Interviewer: The target is a TetR family transcriptional regulator from Actinomycetes, possibly a single domain of it: MRADARRNREALLNAAQEAFRNGEAEIGVDEIARRAGVSVGTLYRHFDTREAVVREVYRQQVDELCAAPAELLDRHAPDQALHQFLLLLVEHSAVSKGMAVVLESIMATDSAVFDDARARMSAALDTLLAAGAAAGTIRGGIGGRTVLRGLGGICGMRADGWRDDALRITGLLFDGLRYGTPALTAGN

The starting design is a 65-residue minibinder: SVDALRAAFQAGDVSKDAAAFLQSLFVIWQFTDDPQLEEDLKELFKLYKKFRRKKDRDDGGDDDN

Computed backbone of the complex, before any changes:
């Protein structure tokens, strides 16, 4: 893929992701193209259908989540890396809510996509939880699958303002993961 | 509940509140992989799409795609 085509593809996916994150569940492909600064013809050169755009946004989101632990650990202490990752999962939920009607058609015909995504997200959490436990700043004994299931409940709230509440409750979850760790003997 | 949402959709209620509830159930399933919720979601989305299309036609072709 040439650099111009790669740039156009990324612009389209970023525009769609932002729209879905903001609750624009019914945004059309022509508006996505307009926001990306490309023609509708260029969009169709990359994506046959609106479903194809949604499938690729979802795949890109999961890939970014799965790459994030290594990047976050490179820039942050393990407990802060975990916190940032939990916030990324809340943002992923907002995008998924915006795409739910189209993602359901993928669920009905190819549910293995979502089984794989869950396994990869749980493993990403396990990486960060293990790093935090090794650093002595995150409690042990809680696995990534358990944390992911908890976020499902948090992000599954349906009231207006769910996102602000989800972020607050995620912060409390993080504090509980961190607070339950015996203090390092900084006896310093 | 799932039963309450099913009844609402069967009554033709495809409001933003009903759609938001459906979206929330999808996120729960996405993170938890509950097989019963998966089957419920397939039914609920089918009902939602059916009555969403009907509402669009009854409203004289609104562009609420």
């Amino acid at each position: 893929m040439r650099a111009d085509a790669r740039r156009n593809r990324e612009a389209l996916l970023n525009a769609a992701q932002e729209a879905f994150r903001n609750g624009e569940a019914e945004i059309g492909v022509d508006e996505i193209a307009r926001r990306a600064g490309v023609s509708v013809g260029t969009l169709y050169r990359h994506f046959d259908t609106r479903e194809a755009v949604v499938r690729e946004v979802y795949r890109q989101q999961v890939d970014e989540l799965c790459a994030a632990p290594a990047e976050l650990l490179d820039r942050h202490a393990p407990d802060q890396a975990l916190h940032q990752f939990l916030l990324l999962l809340v943002e992923h939920s907002a995008v998924s809510k915006g795409m739910a009607v189209v993602l359901e058609s993928i669920m009905a015909t190819d549910s293995a996509v979502f089984d794989d995504a869950r396994a990869r997200m749980s493993a990403a959490l396990d990486t960060l939880l293990a790093a935090g436990a090794a650093a002595g700043t995150i409690r042990g004994g809680i696995g990534g699958r358990t944390v992911l299931r908890g976020l499902g409940g948090i992000c599954g709230m349906r009231a207006d303002g769910w996102r602000d509440d989800a972020l607050r409750i995620t912060g409390l979850l993080f504090d509980g993961l961190r607070y339950g760790t015996p203090a390092l003997t900084a006896g310093n | 509940s799932v039963d309450a949402l099913r009844a609402a959709f069967q009554a033709g209620d495809v409001s933003k509140d009903a759609a938001a509830f459906l979206q929330s159930l999808f996120v729960i399933w996405q993170f938890t992989d509950d097989p019963q919720l998966e089957e419920d979601l397939k039914e609920l989305f089918k009902l939602y799409k059916k009555f969403r299309r009907k509402k669009d036609r009854d409203d004289g072709g609104d562009d609420d795609n």

Where do they meet?

Designer: The binder's second helix lies in a mostly helical site, lined by the target's Y58, H92 and S96 and nonpolar residues such as F114, M121 and L148. The target's R118, R149 and R158 add positive charge. The binder's third helix rests against target residues A100, V101 and E104. All structures and binding effects here are computed, not measured.

Interviewer: The binder's E38, in the third helix, grazes the target's M107 and S111. Is the E38D variant a weaker or stronger partner?

Designer: Apparently neither, by prediction. The shorter aspartate still brushes target M107, which binder L41 and K42 now lean on, while binder D33 stops packing against target R118. Position 38 seems peripheral, and the start remains the best design so far.

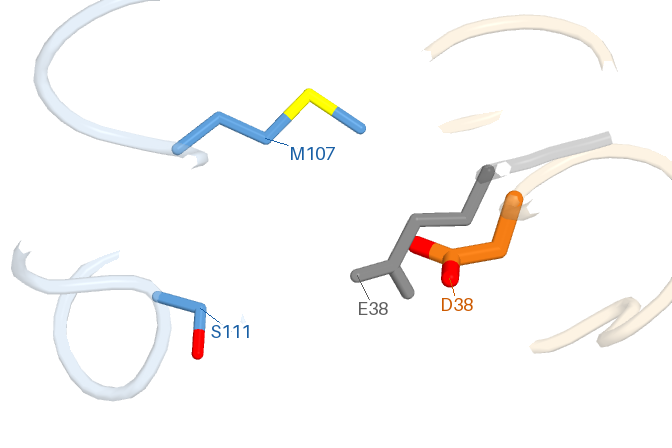
E38D beside target M107 and S111, with the old side chain gray, the new one orange and target residues blue. Dashes in these pictures mark polar contacts in a single prediction; only those that persist from model to model count as bonds in the text.

Interviewer: The binder's loop residue D33 forms a salt bridge with target R118 but sits near the like-charged target D115. Would ordering D33E give me a better binder?

Designer: No, an equivalent one is predicted. Glutamate avoids D115, stays against R118 and bridges to target R145 instead. Trading one salt bridge for another may leave little net gain.

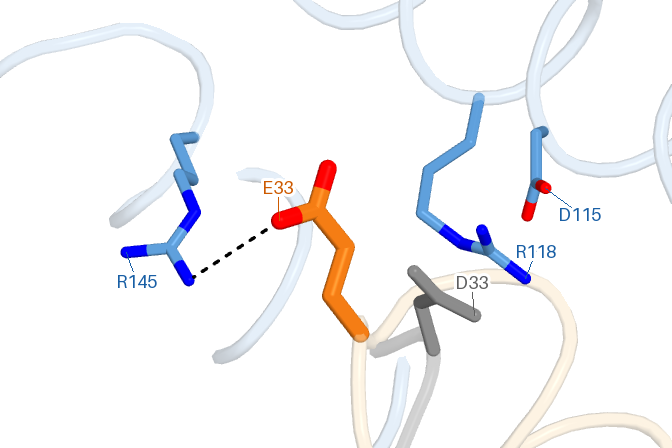
D33E with target D115, R118 and R145.

Interviewer: Y48, in the binder's third helix, rests on target V101. Is Y48I likely to harm binding?

Designer: Yes, the predicted loss is large. The variant cannot be placed reliably on the target, so there are no contacts to explain it. Perhaps the short, branched isoleucine lacks the tyrosine's reach.

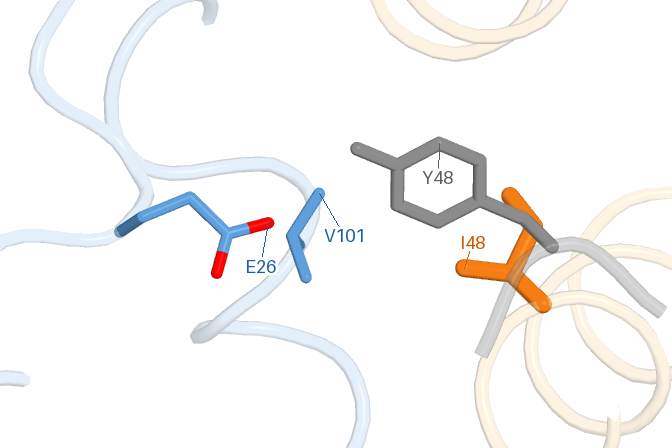
Y48I with target E26 and V101.

Interviewer: Q30, in the binder's second helix, hydrogen-bonds to target Y58, H92 and S96, and through its backbone to R118. Would Q30E strengthen the grip?

Designer: Yes, it strengthens predicted binding. Glutamate keeps those bonds and also packs against Y58. Its carboxylate probably accepts hydrogen bonds more strongly than the amide, at the same reach. Q30E is carried forward.

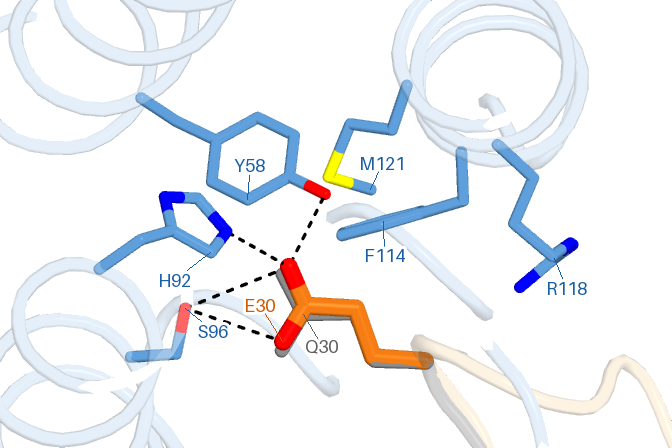
Q30E among target Y58, H92, S96 and R118.

Interviewer: On the same helix, S24 lies against target G156 and hydrogen-bonds to the backbone of G156 and M157. Can I order S24K without worrying about losing binding?

Designer: No, binding is expected to drop. Lysine stretches along target G156, M157 and R158, keeping the bond to M157 but losing the one to G156. A small hydroxyl may fit this backbone more neatly.

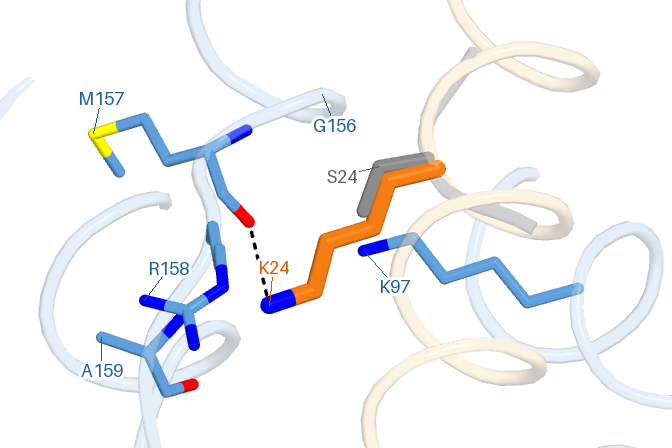
S24K beside target G156, M157 and R158.

Interviewer: Also on that helix, F21 leans on target R158, and F26 on target A100, L103 and F114. Is a variant with F21I and F26A a weaker or stronger partner?

Designer: Much weaker, it appears from the prediction. Binder I21 still meets R158, and binder W29 gains packing with target R118, but A26 only skims A100. Emptying that hydrophobic patch is the likelier cause, though neither substitution is isolated.

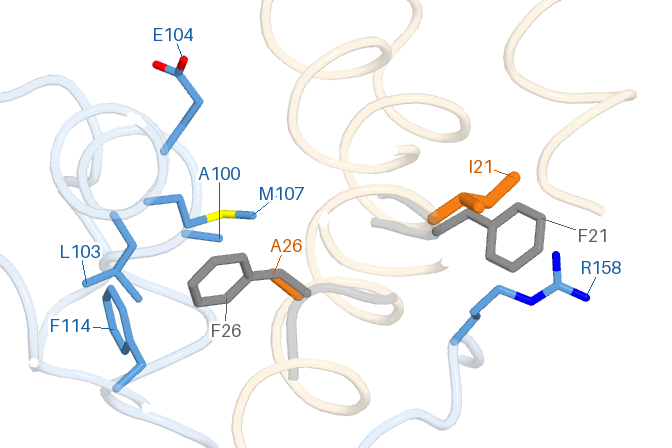
F26A and F21I with target A100, L103, F114 and R158.

Interviewer: Near that helix's end, W29 covers target M107 and F114, while F31 nestles among target H92, M121, L148, L151 and G152. Would ordering W29V with F31D give me a better binder?

Designer: No, a far worse one is predicted, with no dependable binding position. Valine removes much nonpolar surface, and aspartate would put a charge in a largely oily pocket. Either or both could be responsible.

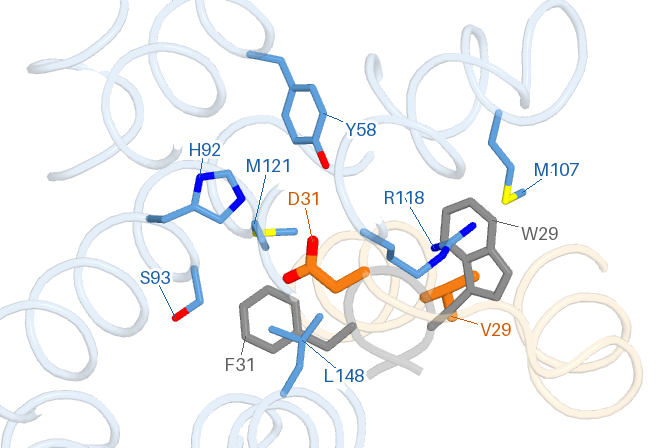
F31D and W29V laid onto the earlier design's pose, with target H92, M107, M121 and L148.

Interviewer: The binder's A20, in the second helix, just reaches target R158, and E30 bonds to target Y58, H92 and S96. Is A20Y with E30Q likely to be harmful?

Designer: Yes, likely harmful, as modelled. Binder Y20 hardly engages R158, and Q30 loses its bond and packing with Y58. Undoing the favorable Q30E could account for the drop, although the tyrosine's share is unknown.

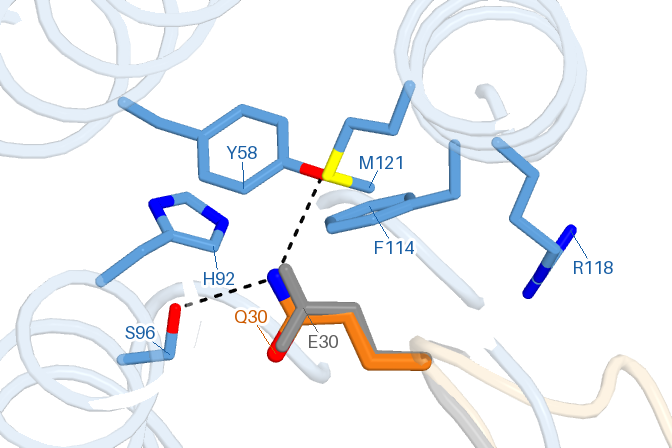
E30Q among target Y58, H92, S96 and R118.

Interviewer: Would E30D, a shorter acid in place of the glutamate bonded to those same target residues, strengthen the grip?

Designer: No, it weakens the predicted grip. Aspartate holds Y58 and H92 but misses S96, probably for lack of reach. Binder D33 also loses its salt bridge to target R118, and new contacts from binder W29, F31 and T32 apparently do not compensate.

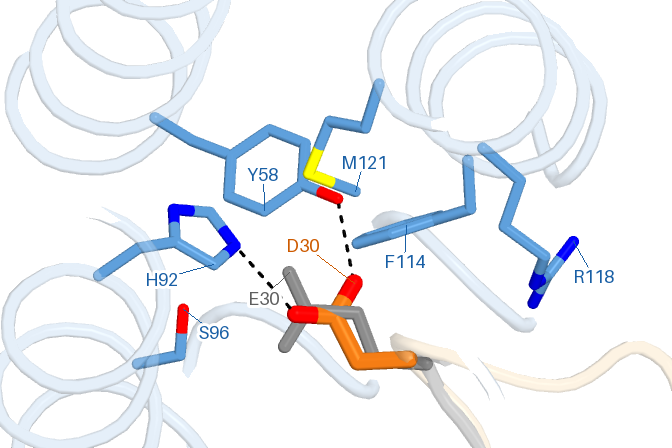
E30D among target Y58, H92, S96 and R118.

Interviewer: The binder's A19, in the second helix, has no steady target contact, and D33 still pairs with target R118 near D115. Can I order A19L with D33G without risking binding?

Designer: Yes, predicted binding improves, and both substitutions join the best design so far. L19 brushes target V101, G33 grazes R118, and binder Q23 gains a bond to target K97's backbone. Glycine gives up the salt bridge but removes the repulsion and may relax the loop, while leucine might help the helix settle. Neither can be credited alone.

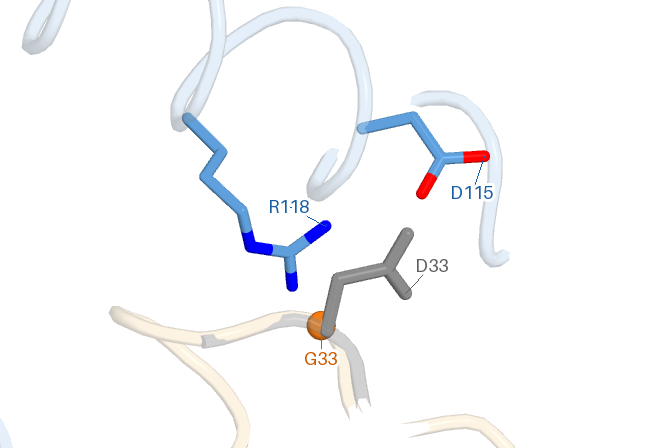
D33G beside target D115 and R118.

Interviewer: Binder S24 bonds to the target backbone at G156 and M157, and E30 to target Y58, H92 and S96. Does S24R with E30Y make a weaker or stronger partner?

Designer: Apparently neither, as computed. R24 keeps the G156 bond, loses the M157 bond and brings positive charge near target R158. Y30 bonds to Y58 and H92 and packs broadly, reaching target F114 and M121, as neighboring contacts shift. That packing may offset the lost bonds. The pair is not kept.

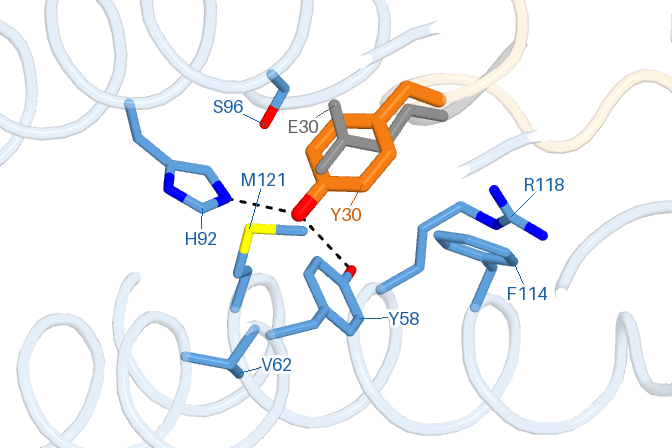
E30Y among target Y58, H92, S96, F114 and M121.

Interviewer: I28, in the binder's second helix, sits against target G156. Would ordering I28V give me a better binder than I have now?

Designer: No, expect an equivalent one. Valine only skims target G152 and G156, while binder E38 settles against target M107. The isoleucine's extra carbon seems to contribute little.

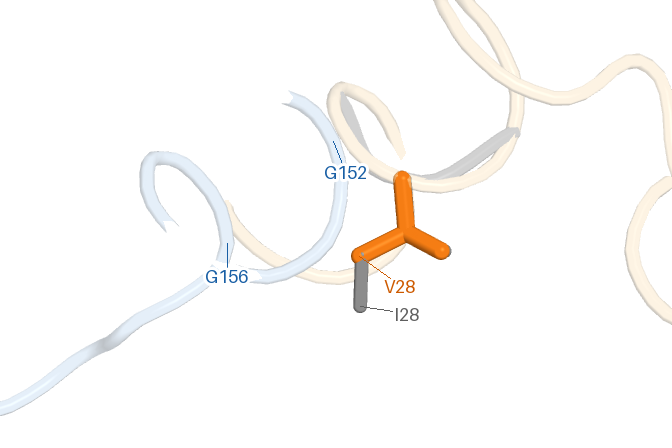
I28V beside target G152 and G156.

Interviewer: Is I28V likely to be harmful alongside F21L, which replaces the binder's ring against target R158?

Designer: No, it is predicted to be neutral. Leucine maintains the R158 contact, valine again sits loosely by the target glycines, and binder V27 slips off target S93. Packing against R158 apparently needs no aromatic ring.

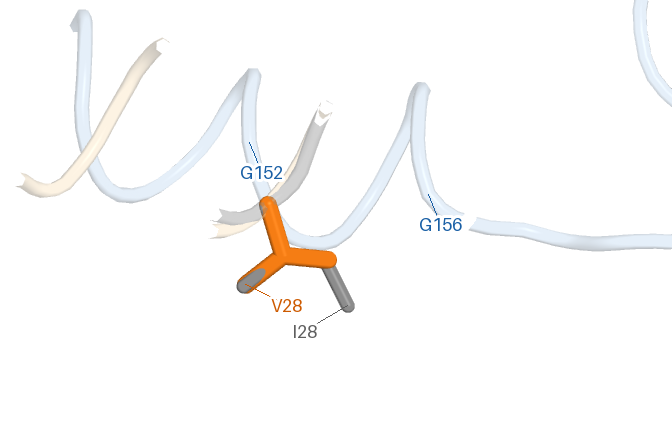
I28V with target G152 and G156.

Interviewer: Binder F21 still leans on target R158, while F51, in the third helix, makes no lasting target contact. Would F21H with F51A strengthen the grip?

Designer: Yes, modelled binding strengthens, and both are carried forward. Histidine keeps the packing and adds a hydrogen bond to R158, plausibly through an unprotonated ring nitrogen. A51 stays off the target, but nearby binder Y48 regains contact with target V101. The gain could come from the new bond, a shift in the third helix, or both.

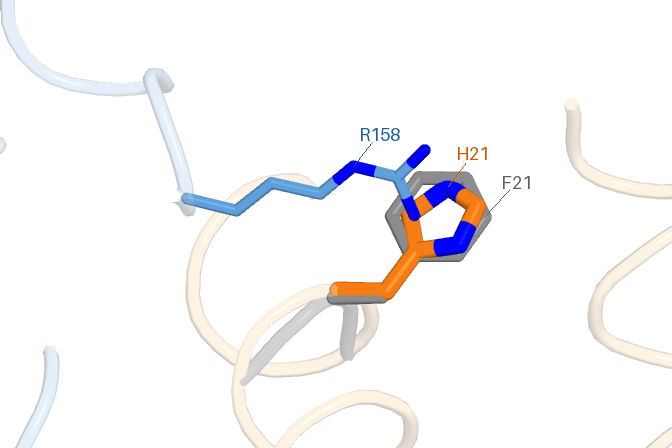
F21H beside target R158.

Interviewer: Binder H21 now bonds to target R158, and T32 ends the second helix against target R149. Can I order H21E with T32G without losing binding?

Designer: Yes, predicted binding holds steady. E21 forms a salt bridge with R158, G32 only brushes target R118, R145 and R149, and binder V27 loses touch with target S96. The charge pair may balance the lost contacts. The best design so far is unchanged.

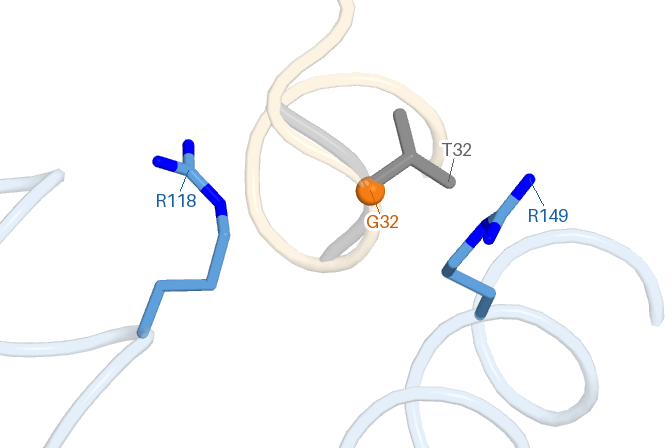
T32G beside target R118 and R149.

Interviewer: Suppose H21E, at that R158 contact, comes instead with I28Q, where the binder meets target G156. Is that a weaker or stronger partner?

Designer: Neither, the prediction suggests. Here E21 has no steady contact, so its salt bridge looks unreliable, and Q28 grazes target G152 and G156. Binder S24 swaps its G156 bond for one to target K97, and binder Y48 leaves target V101. These contacts do not explain why the variant holds level.

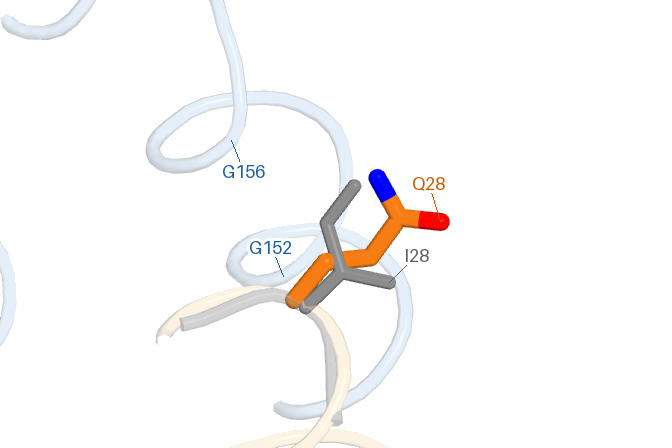
I28Q beside target G152 and G156.

Interviewer: V27, in the binder's second helix, touches target S96, K97 and C155, and E30 bonds to target Y58, H92 and S96. Would ordering V27P with E30H give me a better binder?

Designer: No, a worse one is expected. P27 loses S96, H30 loses the H92 and S96 bonds, and binder S24 lets go of the target backbone. Proline may distort the helix, and histidine may fit the polar pocket poorly, but their effects cannot be separated.

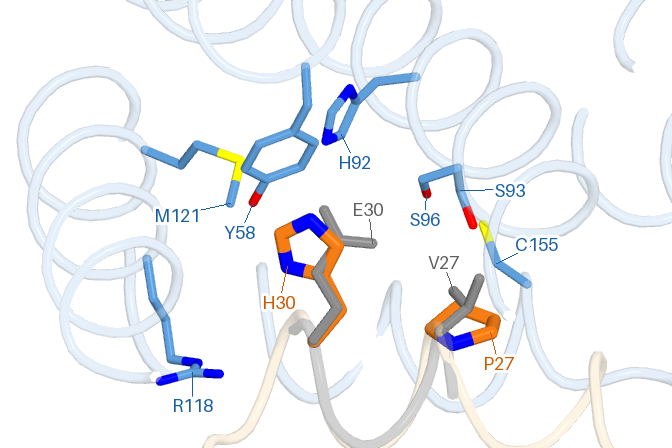
E30H and V27P among target Y58, H92, S96 and C155.

Interviewer: In the best design so far, A20 still grazes target R158 and E30 keeps those pocket bonds. Is A20Y with E30Q likely to be harmful in this setting?

Designer: Yes, it is again predicted to be harmful. Y20 now packs against target R158 and W162, but Q30 once more loses target Y58. The added surface seemingly cannot make up for the glutamate.

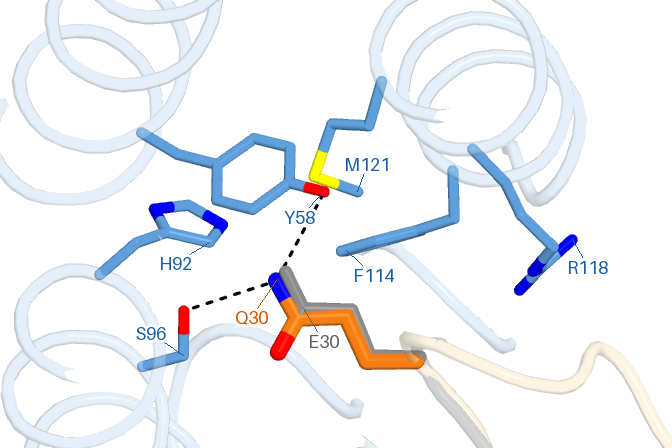
E30Q with target Y58, H92, S96 and R118.

Interviewer: Which variant ranks best overall?

Designer: The one carrying A19L, F21H, Q30E, D33G and F51A, which has a confidently modelled interface and is predicted to bind far better than the start: SVDALRAAFQAGDVSKDALAHLQSLFVIWEFTGDPQLEEDLKELFKLYKKARRKKDRDDGGDDDN

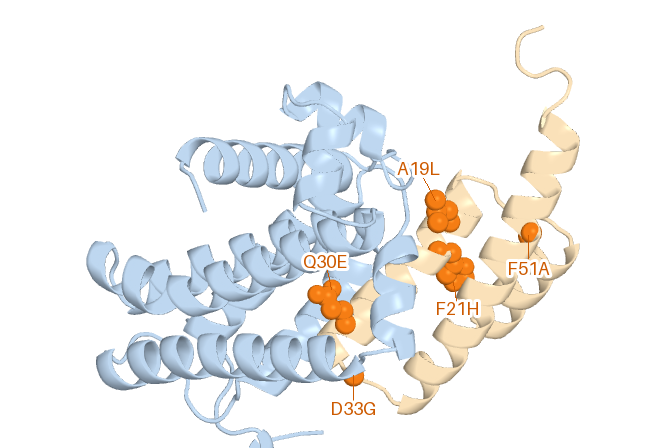
The whole final complex, with the target pale blue, the binder pale orange and side chains that differ from the start as orange spheres.

Interviewer: What does this target want from a binder?

Designer: The predictions favor a helix that presents large hydrophobic side chains, F26, W29 and F31, around a glutamate at 30 that reaches target Y58, H92 and S96. Q30E is the only gain isolated to one substitution. Glutamine and aspartate do worse there, though tyrosine holds level alongside S24R, so the charge may not be essential.

They also favor serine at binder position 24 for the target's loop backbone, valine at 27 and tyrosine at 48. In the final model, binder Y48 and R52 engage target E26, binder K49 pairs with target E104, and binder L41 and F45 add packing. Histidine at 21 with alanine at 51, and leucine at 19 with glycine at 33, are favored as pairs. Binder positions 28, 32 and 38 appear more forgiving.

The predictions argue against lysine at 24 and isoleucine at 48. From paired substitutions, they also caution against shrinking the aromatics at 26 and 29, burying an acid at 31, and combining proline at 27 with histidine at 30.